The target was a glutathione S-transferase from Actinomycetes, and the sequence used may represent a single domain of it. The binding site combined a short strand, its neighbouring loops and a helical stretch, offering a mixture of hydrophobic and acidic side chains. The binder was a nanobody of 126 residues.

Target sequence: MILHICPRDAWDPSAASYEGDTLATEGFIHCSPPDWVHVPATARFRGRTDLLVLEIDPALVDVPVVWEDGVPPSPDGRQFPHIYGPLPVSAVMTVSPYPPREDGSFPPLG

Starting nanobody: EVQLVESGGGVVQPGGSLRLSCAASGFTSSLSIMYWYRQAAGIERELIASIFFNGVTYYVDSVKGRFTISRDNSENTMYLQMNSLRAEDTGLYYCARRVLYRRGGQLYSSPDNDYWGQGTLVTVSS

Predicted structure:
Amino acid sequence: MILHICPRDAWDPSAASYEGDTLATEGFIHCSPPDWVHVPATARFRGRTDLLVLEIDPALVDVPVVWEDGVPPSPDGRQFPHIYGPLPVSAVMTVSPYPPREDGSFPPLG
Amino acid sequence: EVQLVESGGGVVQPGGSLRLSCAASGFTSSLSIMYWYRQAAGIERELIASIFFNGVTYYVDSVKGRFTISRDNSENTMYLQMNSLRAEDTGLYYCARRVLYRRGGQLYSSPDNDYWGQGTLVTVSS
């Protein structure tokens, strides 16, 4: 199970695939393990109330999922799963709101 | 010693075609992602297309339908067929390779596994 965060208006469940905003600029879709997703969420989206979490089964993703350094690299060397191509919508098992805490940080999900 | 060498760049009129090649040498495994990037003057290098060891491809919207990336069965050479060229396609075209390895059923890479060519110039001029 790997997680992706996107704004609600970026998600179209009727489409065949999802690309997000980084596939064209960075070459992959950013994902996180459940126990660490709150770190990039807080760093990139502090206080945002319009976020969704996409729970992805990597076995259903028909493009490579590569574990590598985050952007920027984690100080402890933690690696993150990156999806190198369009994400099939059929690989998304669950879509849930991901609201921040009152201070704008995001809670762990794993 | 590993090396990527681009070729096939040149001057072409709008609407014309070019075929770029990227010859790879010294790599011991085909487990990789190959890329074409381009860089126009004064602009950051941009990804335009990628192809995986298993043949899966990706294209950015600006080239989709006009450019075709491919790699040969030996995976020593990658190509970019560029059709319907426009002035905005002018730039220095780079080949890049990200070497992958498997561990515990998963794919991994690191920054030390990225390789770049020197670029080949494409000029689209009227």
């Amino acid at each position: 199970m790997i997680l992706h965060i996107c704004p609600r208006d970026a998600w179209d469940p009727s489409a065949a695939s999802y690309e997000g905003d980084t596939l064209a600029t960075e070459g992959f879709i950013h994902c996180s393990p459940p126990d660490w997703v709150h770190v990039p969420a807080t760093a990139r989206f502090r206080g945002r109330t319009d976020l969704l979490v996409l729970e992805i089964d990597p076995a259903l993703v028909d493009v490579p999922v590569v574990w590598e350094d985050g952007v920027p690299p984690s100080p402890d060397g933690r690696q993150f799963p990156h999806i190198y191509g369009p994400l099939p919508v059929s690989a998304v098992m669950t879509v849930s709101p991901y609201p921040p805490r009152e201070d704008g940080s995001f809670p762990p999900l794993g | 010693e590993v090396q990527l060498v681009e070729s096939g760049g040149g001057v072409v009129q709008p609407g014309g075609s070019l075929r770029l090649s990227c010859a790879a040498s010294g790599f011991t495994s085909s487990l990789s992602i190959m890329y074409w990037y381009r860089q126009a003057a004064g602009i950051e290098r941009e990804l335009i297309a990628s192809i995986f060891f298993n043949g899966v491809t990706y294209y950015v919207d600006s080239v989709k339908g006009r450019f075709t990336i491919s790699r040969d069965n030996s995976e020593n050479t990658m190509y970019l067929q560029m059709n319907s060229l426009r002035a905005e396609d002018t730039g220095l075209y780079y080949c890049a390779r990200r070497v992958l390895y498997r561990r515990g059923g998963q794919l991994y890479s690191s920054p030390d596994n990225d390789y770049w060519g020197q670029g080949t110039l494409v000029t689209v001029s009227s």

All structures and effects described here came from computation, and none was measured in an experiment. Numbering runs sequentially along each chain and follows no antibody scheme.

In the starting model, the nanobody's CDR3 loop lay along the target strand from Val65 to Glu68, while CDR1 and CDR2 met the loops around target Pro64 and Tyr84. Every edit was made in the nanobody, and each mutant was built on and compared with the baseline, meaning the best design up to that point.

## Ser109→Val

Ser109 in CDR3 shared a backbone hydrogen bond with target Trp67 and also hydrogen-bonded to target Glu68. Replacing it with valine left predicted binding about the same, and the baseline stood. Valine kept the backbone bond and packed against Glu68, suggesting that the serine hydroxyl was dispensable.

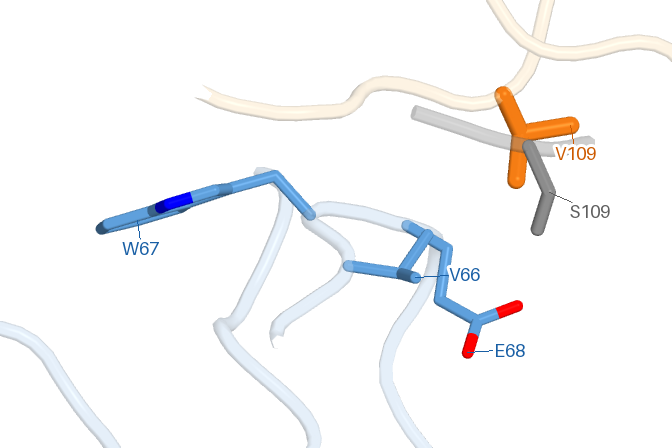
Ser109→Val beside target Val66, Trp67 and Glu68, with the old side chain in gray, the new one in orange and target residues in blue. The close-ups each come from a single predicted structure, whose polar contacts are dashed; a bond that most other predictions lack is treated as absent in the text.

## Tyr58→Glu and Arg103→Gly

This mutant put glutamate in place of CDR2's Tyr58, which rested on target Leu23 and Pro86, and glycine in place of CDR3's Arg103, which had no steady partner. It came out behind in the prediction and was dropped. No reliable bound structure emerged. Both edits made the binder more negative, perhaps unhelpfully for an acidic site, but their effects could not be separated.

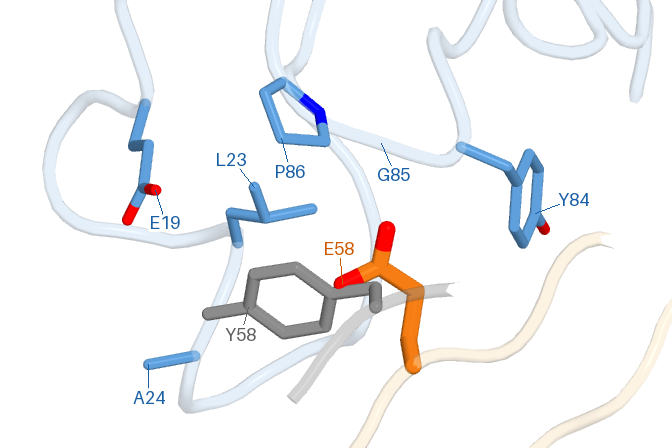
Tyr58→Glu near target Glu19, Leu23 and Pro86.

## Leu107→Ile

Leu107 in CDR3 lay against target Val66 and paired its backbone with target Trp67. With isoleucine there, the nanobody was less likely to bind, by the model, so leucine stayed. The mutant could not be placed with confidence. Isoleucine branches closer to the backbone, which may have disturbed the strand pairing.

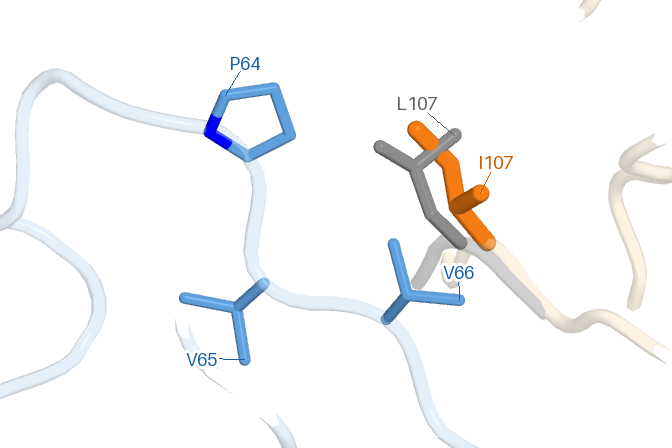
Leu107→Ile with target Pro64, Val65 and Val66.

## Ile33→Asp

Ile33 in CDR1, which touched target Tyr84, became aspartate. The prediction was essentially unchanged, and the edit was not kept. Asp33 only grazed target Pro64, but binder Phe53 now packed there and binder Asn54 hydrogen-bonded to the backbone of target Asp62. Such gains may have offset the lost packing.

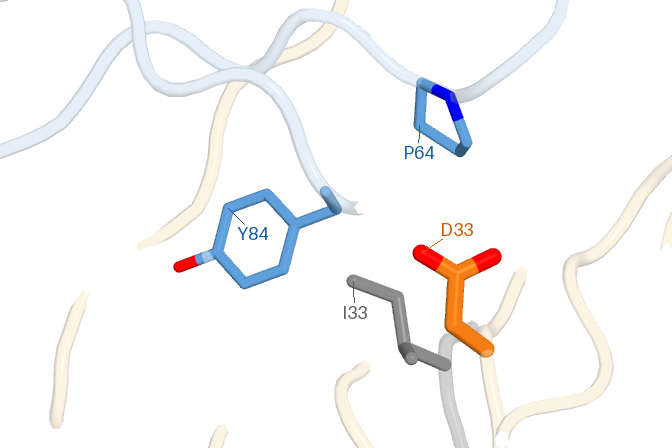
Ile33→Asp with target Pro64 and Tyr84.

## Val56→Tyr

Val56 in CDR2 sat against target Val63 and was enlarged to tyrosine. Mutant and baseline came out level in the prediction, so valine remained. The ring kept that contact and reached target Gly85 and Pro86 as well, showing that extra contact need not improve modelled binding.

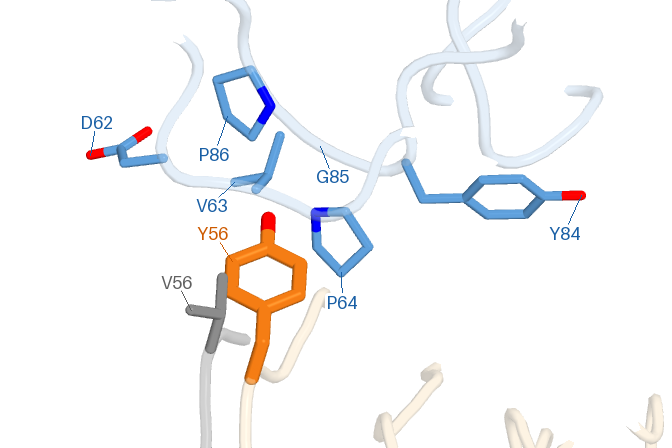
Val56→Tyr near target Val63, Gly85 and Pro86.

## Ser109→Asp

Aspartate replaced Ser109, the hydrogen-bond partner of target Trp67 and Glu68. This edit was predicted to weaken binding and was discarded. The model gave no dependable complex, though repulsion between the new carboxylate and Glu68 was a plausible cause.

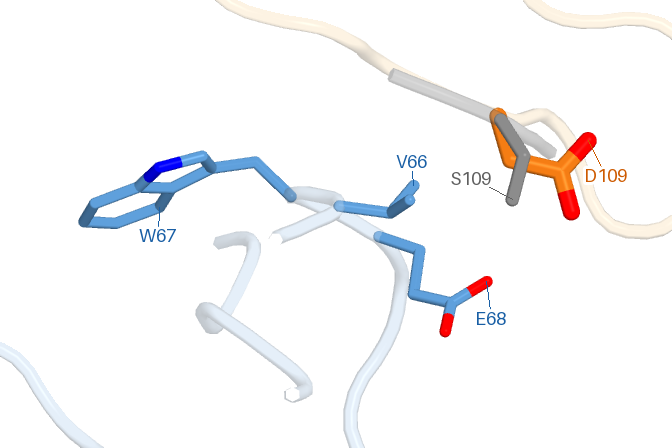
Ser109→Asp beside target Val66, Trp67 and Glu68.

## Ile33→Trp and Gln106→Tyr

Two aromatic residues went in together: tryptophan for Ile33, which contacted target Tyr84, and tyrosine for CDR3's Gln106, which contacted target Trp67. The pair fell behind the baseline in the prediction and was set aside. Its bound arrangement was uncertain. Either larger ring might have crowded the interface, and neither was tested alone.

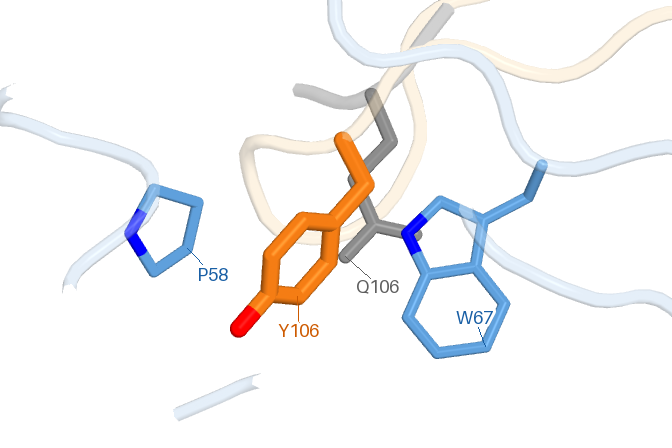
Gln106→Tyr with target Pro58 and Trp67.

## Ser109→Tyr

The small Ser109, bonded to target Trp67 and Glu68, was exchanged for tyrosine. By the model, binding became less likely, and serine was retained. There was no trustworthy structure to inspect. Since valine had been tolerated, the ring probably needed more room than the paired backbones allowed.

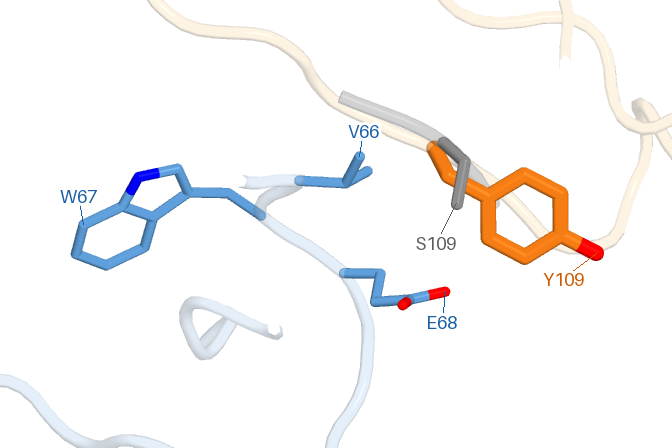
Ser109→Tyr against target Val66, Trp67 and Glu68.

## Tyr58→Asn

Tyr58, lying on target Leu23 and Pro86, was shortened to asparagine. The mutant came out ahead in the prediction and became the baseline. Asn58 made only light contact with target Leu23, Gly27 and Tyr84 through Pro86. Binder Phe52 and Val56 gained packing on target Val66 and Pro64, respectively, while binder Leu100 left Val66. A smaller, neutral side chain may have let CDR2 settle more comfortably.

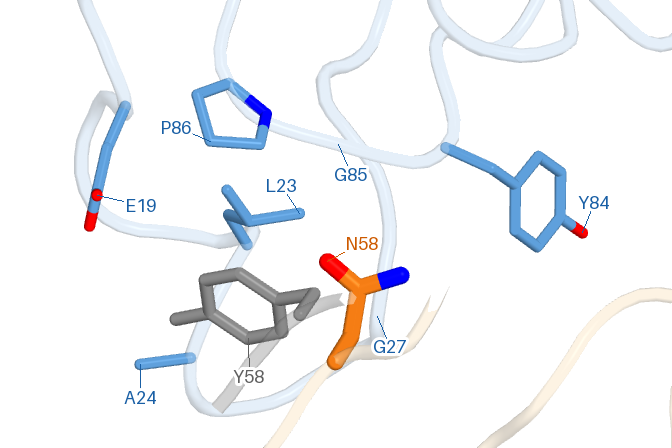
Tyr58→Asn among target Leu23, Gly27, Tyr84, Gly85 and Pro86.

## Leu107→Trp

On the Asn58 baseline, tryptophan replaced Leu107, which packed against target Val66 and bonded to the backbone of target Trp67. Predicted binding held steady, and the edit was not adopted. Both contacts survived. Like leucine, tryptophan is unbranched at its beta carbon, so shape near the backbone seemed to matter more than size.

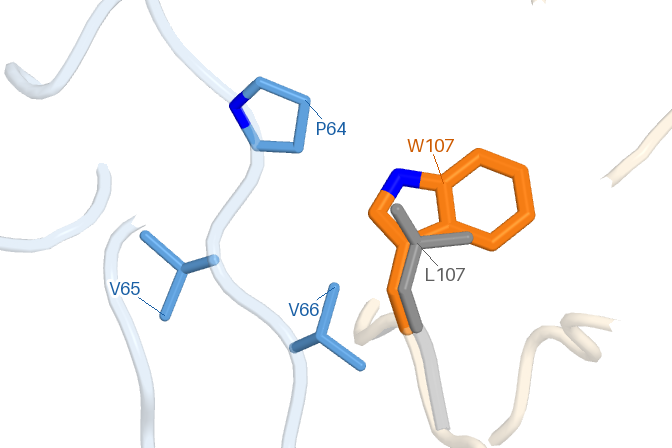
Leu107→Trp with target Pro64, Val65 and Val66.

## Ser109→Tyr with Asn58 present

Tyrosine was tried again at Ser109, which now hydrogen-bonded to target Gln79 through its backbone as well as to target Trp67 and Glu68. The mutant came out far behind in the prediction and was rejected. Again no confident placement was found, consistent with a space limit that the CDR2 edit had not relieved.

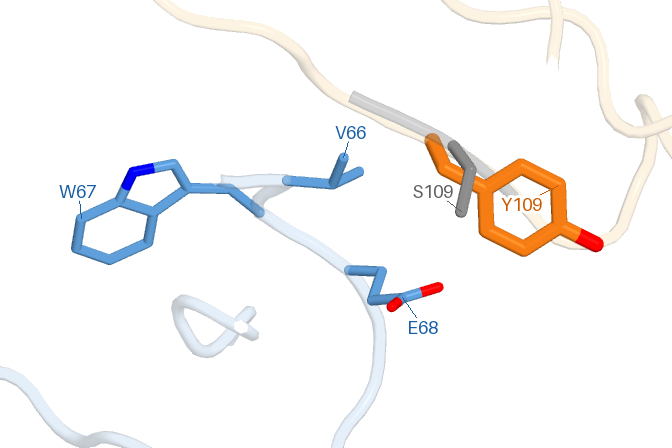
Ser109→Tyr next to target Val66, Trp67 and Glu68.

## Tyr35→Phe and Arg98→Lys

Tyr35 in CDR1, which only brushed target Tyr84, became phenylalanine, and Arg98 in CDR3, salt-bridged to target Glu68, became lysine. Together they were predicted to strengthen binding, and both entered the baseline. Each new side chain packed against Tyr84, and lysine preserved the salt bridge. Among other shifts, binder Leu100 regained target Val66 and binder Ser109 lost its bond to Glu68. Removing a hydroxyl and slimming the cation may have improved the fit around Tyr84, although neither edit could be credited alone.

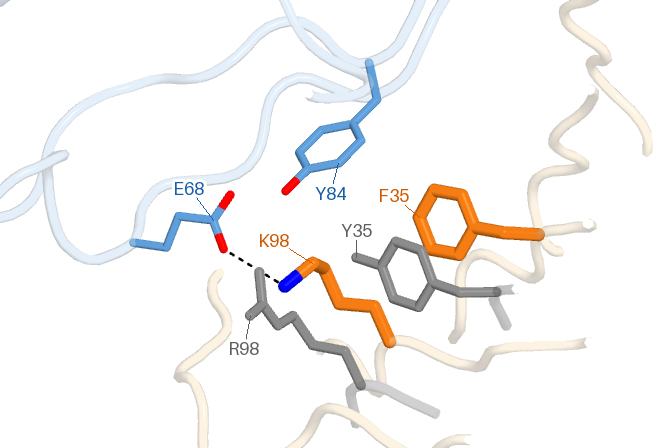
Tyr35→Phe and Arg98→Lys with target Glu68 and Tyr84.

## Lys98→Glu

Glutamate reversed the charge of Lys98, which paired with target Glu68 and leaned on target Tyr84. The model judged this mutant less likely to bind, so lysine stayed. Glu98 hydrogen-bonded to Tyr84 but brought its negative charge close to Glu68. Trading attraction for repulsion probably outweighed the new bond.

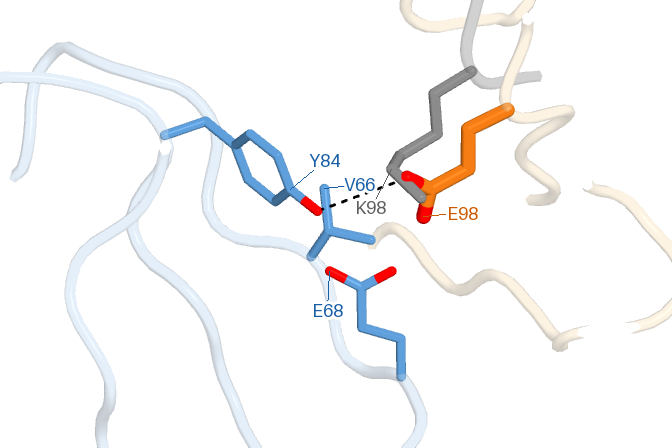
Lys98→Glu near target Val66, Glu68 and Tyr84.

## Val56→Asp

Val56, by now only skimming target Asp62 and Val63, was changed to aspartate. The prediction showed no real difference, and the baseline was kept. Asp56 touched the same residues just as lightly, suggesting a position too loosely engaged for even a nearby acid to matter much.

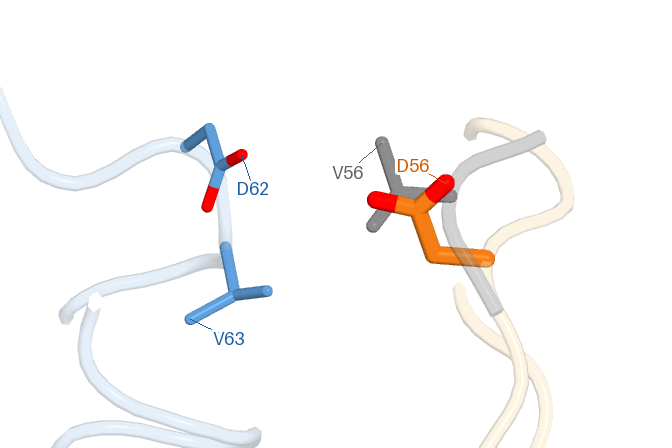
Val56→Asp beside target Asp62 and Val63.

## Tyr108→Arg

Arginine replaced Tyr108 of CDR3, which rested against target Trp67 and Gln79. The mutant was about as likely to bind as the baseline, by the model, and was not carried forward. Arg108 still packed against Trp67 and hydrogen-bonded to Gln79, so its long chain and polar tip apparently stood in for the ring.

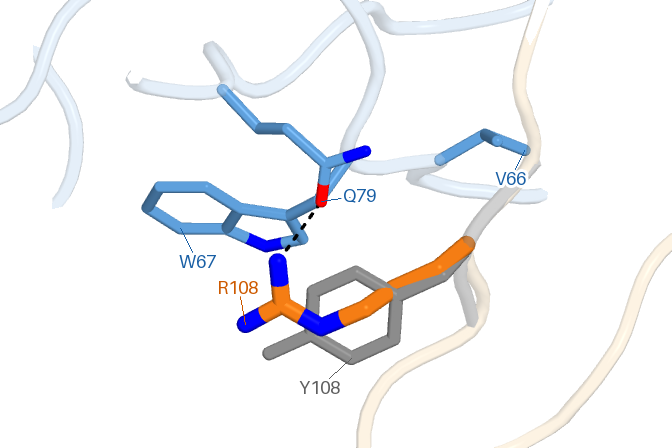
Tyr108→Arg with target Val66, Trp67 and Gln79.

## Phe52→Thr

Phe52 in CDR2, which lay on target Pro64, was reduced to threonine. The edit was predicted to strengthen binding greatly and joined the baseline. Thr52 kept the Pro64 contact, which binder Phe53 now shared. Binder Asn58 hydrogen-bonded to the backbone of target Leu23, and in the nanobody framework Leu47 reached target Glu26 while Val60 left target Ala24. The bulky ring may have been holding its neighbours away from the target.

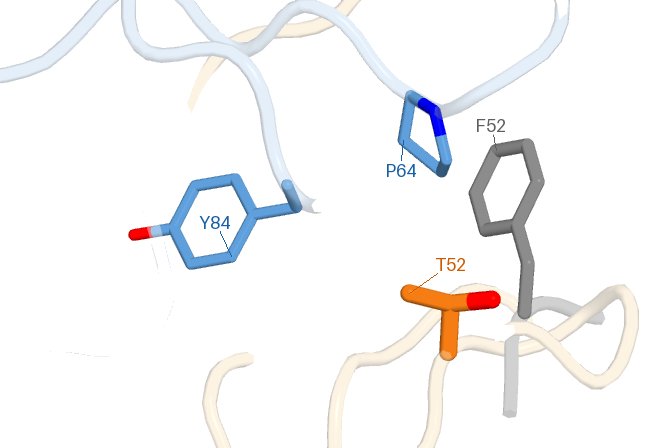
Phe52→Thr with target Pro64 and Tyr84.

## Tyr59→Phe and Lys98→Thr

Phenylalanine replaced CDR2's Tyr59, in faint contact with target Ala24, and threonine replaced Lys98, which packed against target Tyr84 and salt-bridged to target Glu68. The prediction put this mutant behind, and neither edit was kept. Phe59 remained as marginal as the tyrosine, whereas Thr98 had no lasting contact. Losing the lysine was the likelier cause, in line with Lys98→Glu, though the pair did not isolate it.

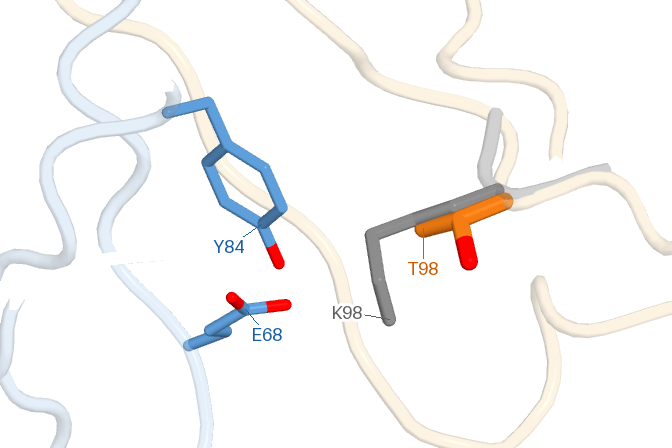
Lys98→Thr with target Glu68 and Tyr84.

## Tyr108→Asn

Tyr108, packed against target Trp67, became asparagine. Modelled binding was much the same, leaving the baseline in place. Asn108 gave up that packing and hydrogen-bonded to target Gln79, apparently an even exchange.

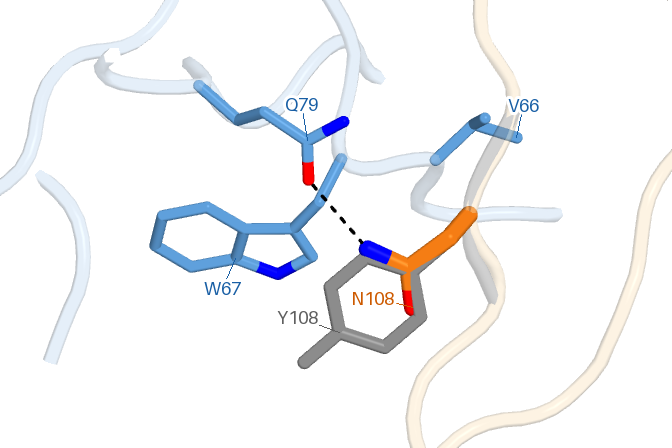
Tyr108→Asn near target Val66, Trp67 and Gln79.

## What the predictions favored

The best design overall carried Tyr35→Phe, Phe52→Thr, Tyr58→Asn and Arg98→Lys. It came out far ahead of the starting nanobody in the prediction, with a confidently modelled interface.

Final nanobody: EVQLVESGGGVVQPGGSLRLSCAASGFTSSLSIMFWYRQAAGIERELIASITFNGVTNYVDSVKGRFTISRDNSENTMYLQMNSLRAEDTGLYYCARKVLYRRGGQLYSSPDNDYWGQGTLVTVSS

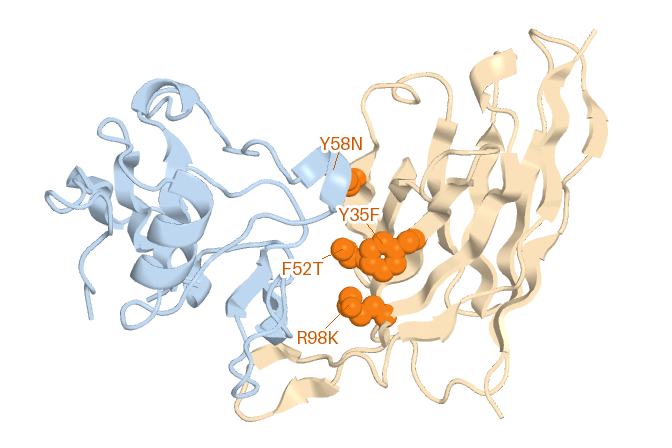
The whole final complex, with the target in pale blue, the binder in pale orange and the side chains that differ from the start as orange spheres.

The predictions favored a CDR3 that paired its backbone with target Trp67 through binder positions 107 and 109. Position 107 suited a hydrophobic residue without beta branching, leucine or tryptophan, against target Val66. Position 109 suited a small, uncharged residue such as serine or valine. A long, positive side chain at binder position 98 answered target Glu68, and Lys98 together with Phe35 packed around target Tyr84.

In CDR2, the model preferred compact, neutral side chains to aromatic rings at two positions: threonine at 52, on target Pro64, and asparagine at 58, bonding to the backbone of target Leu23 and Ala24. Binder positions 56 and 108 accepted quite different chemistries without gain or loss. The changes to avoid, by these predictions, were an acid or a large ring at 109, isoleucine at 107, and loss of the positive charge at 98.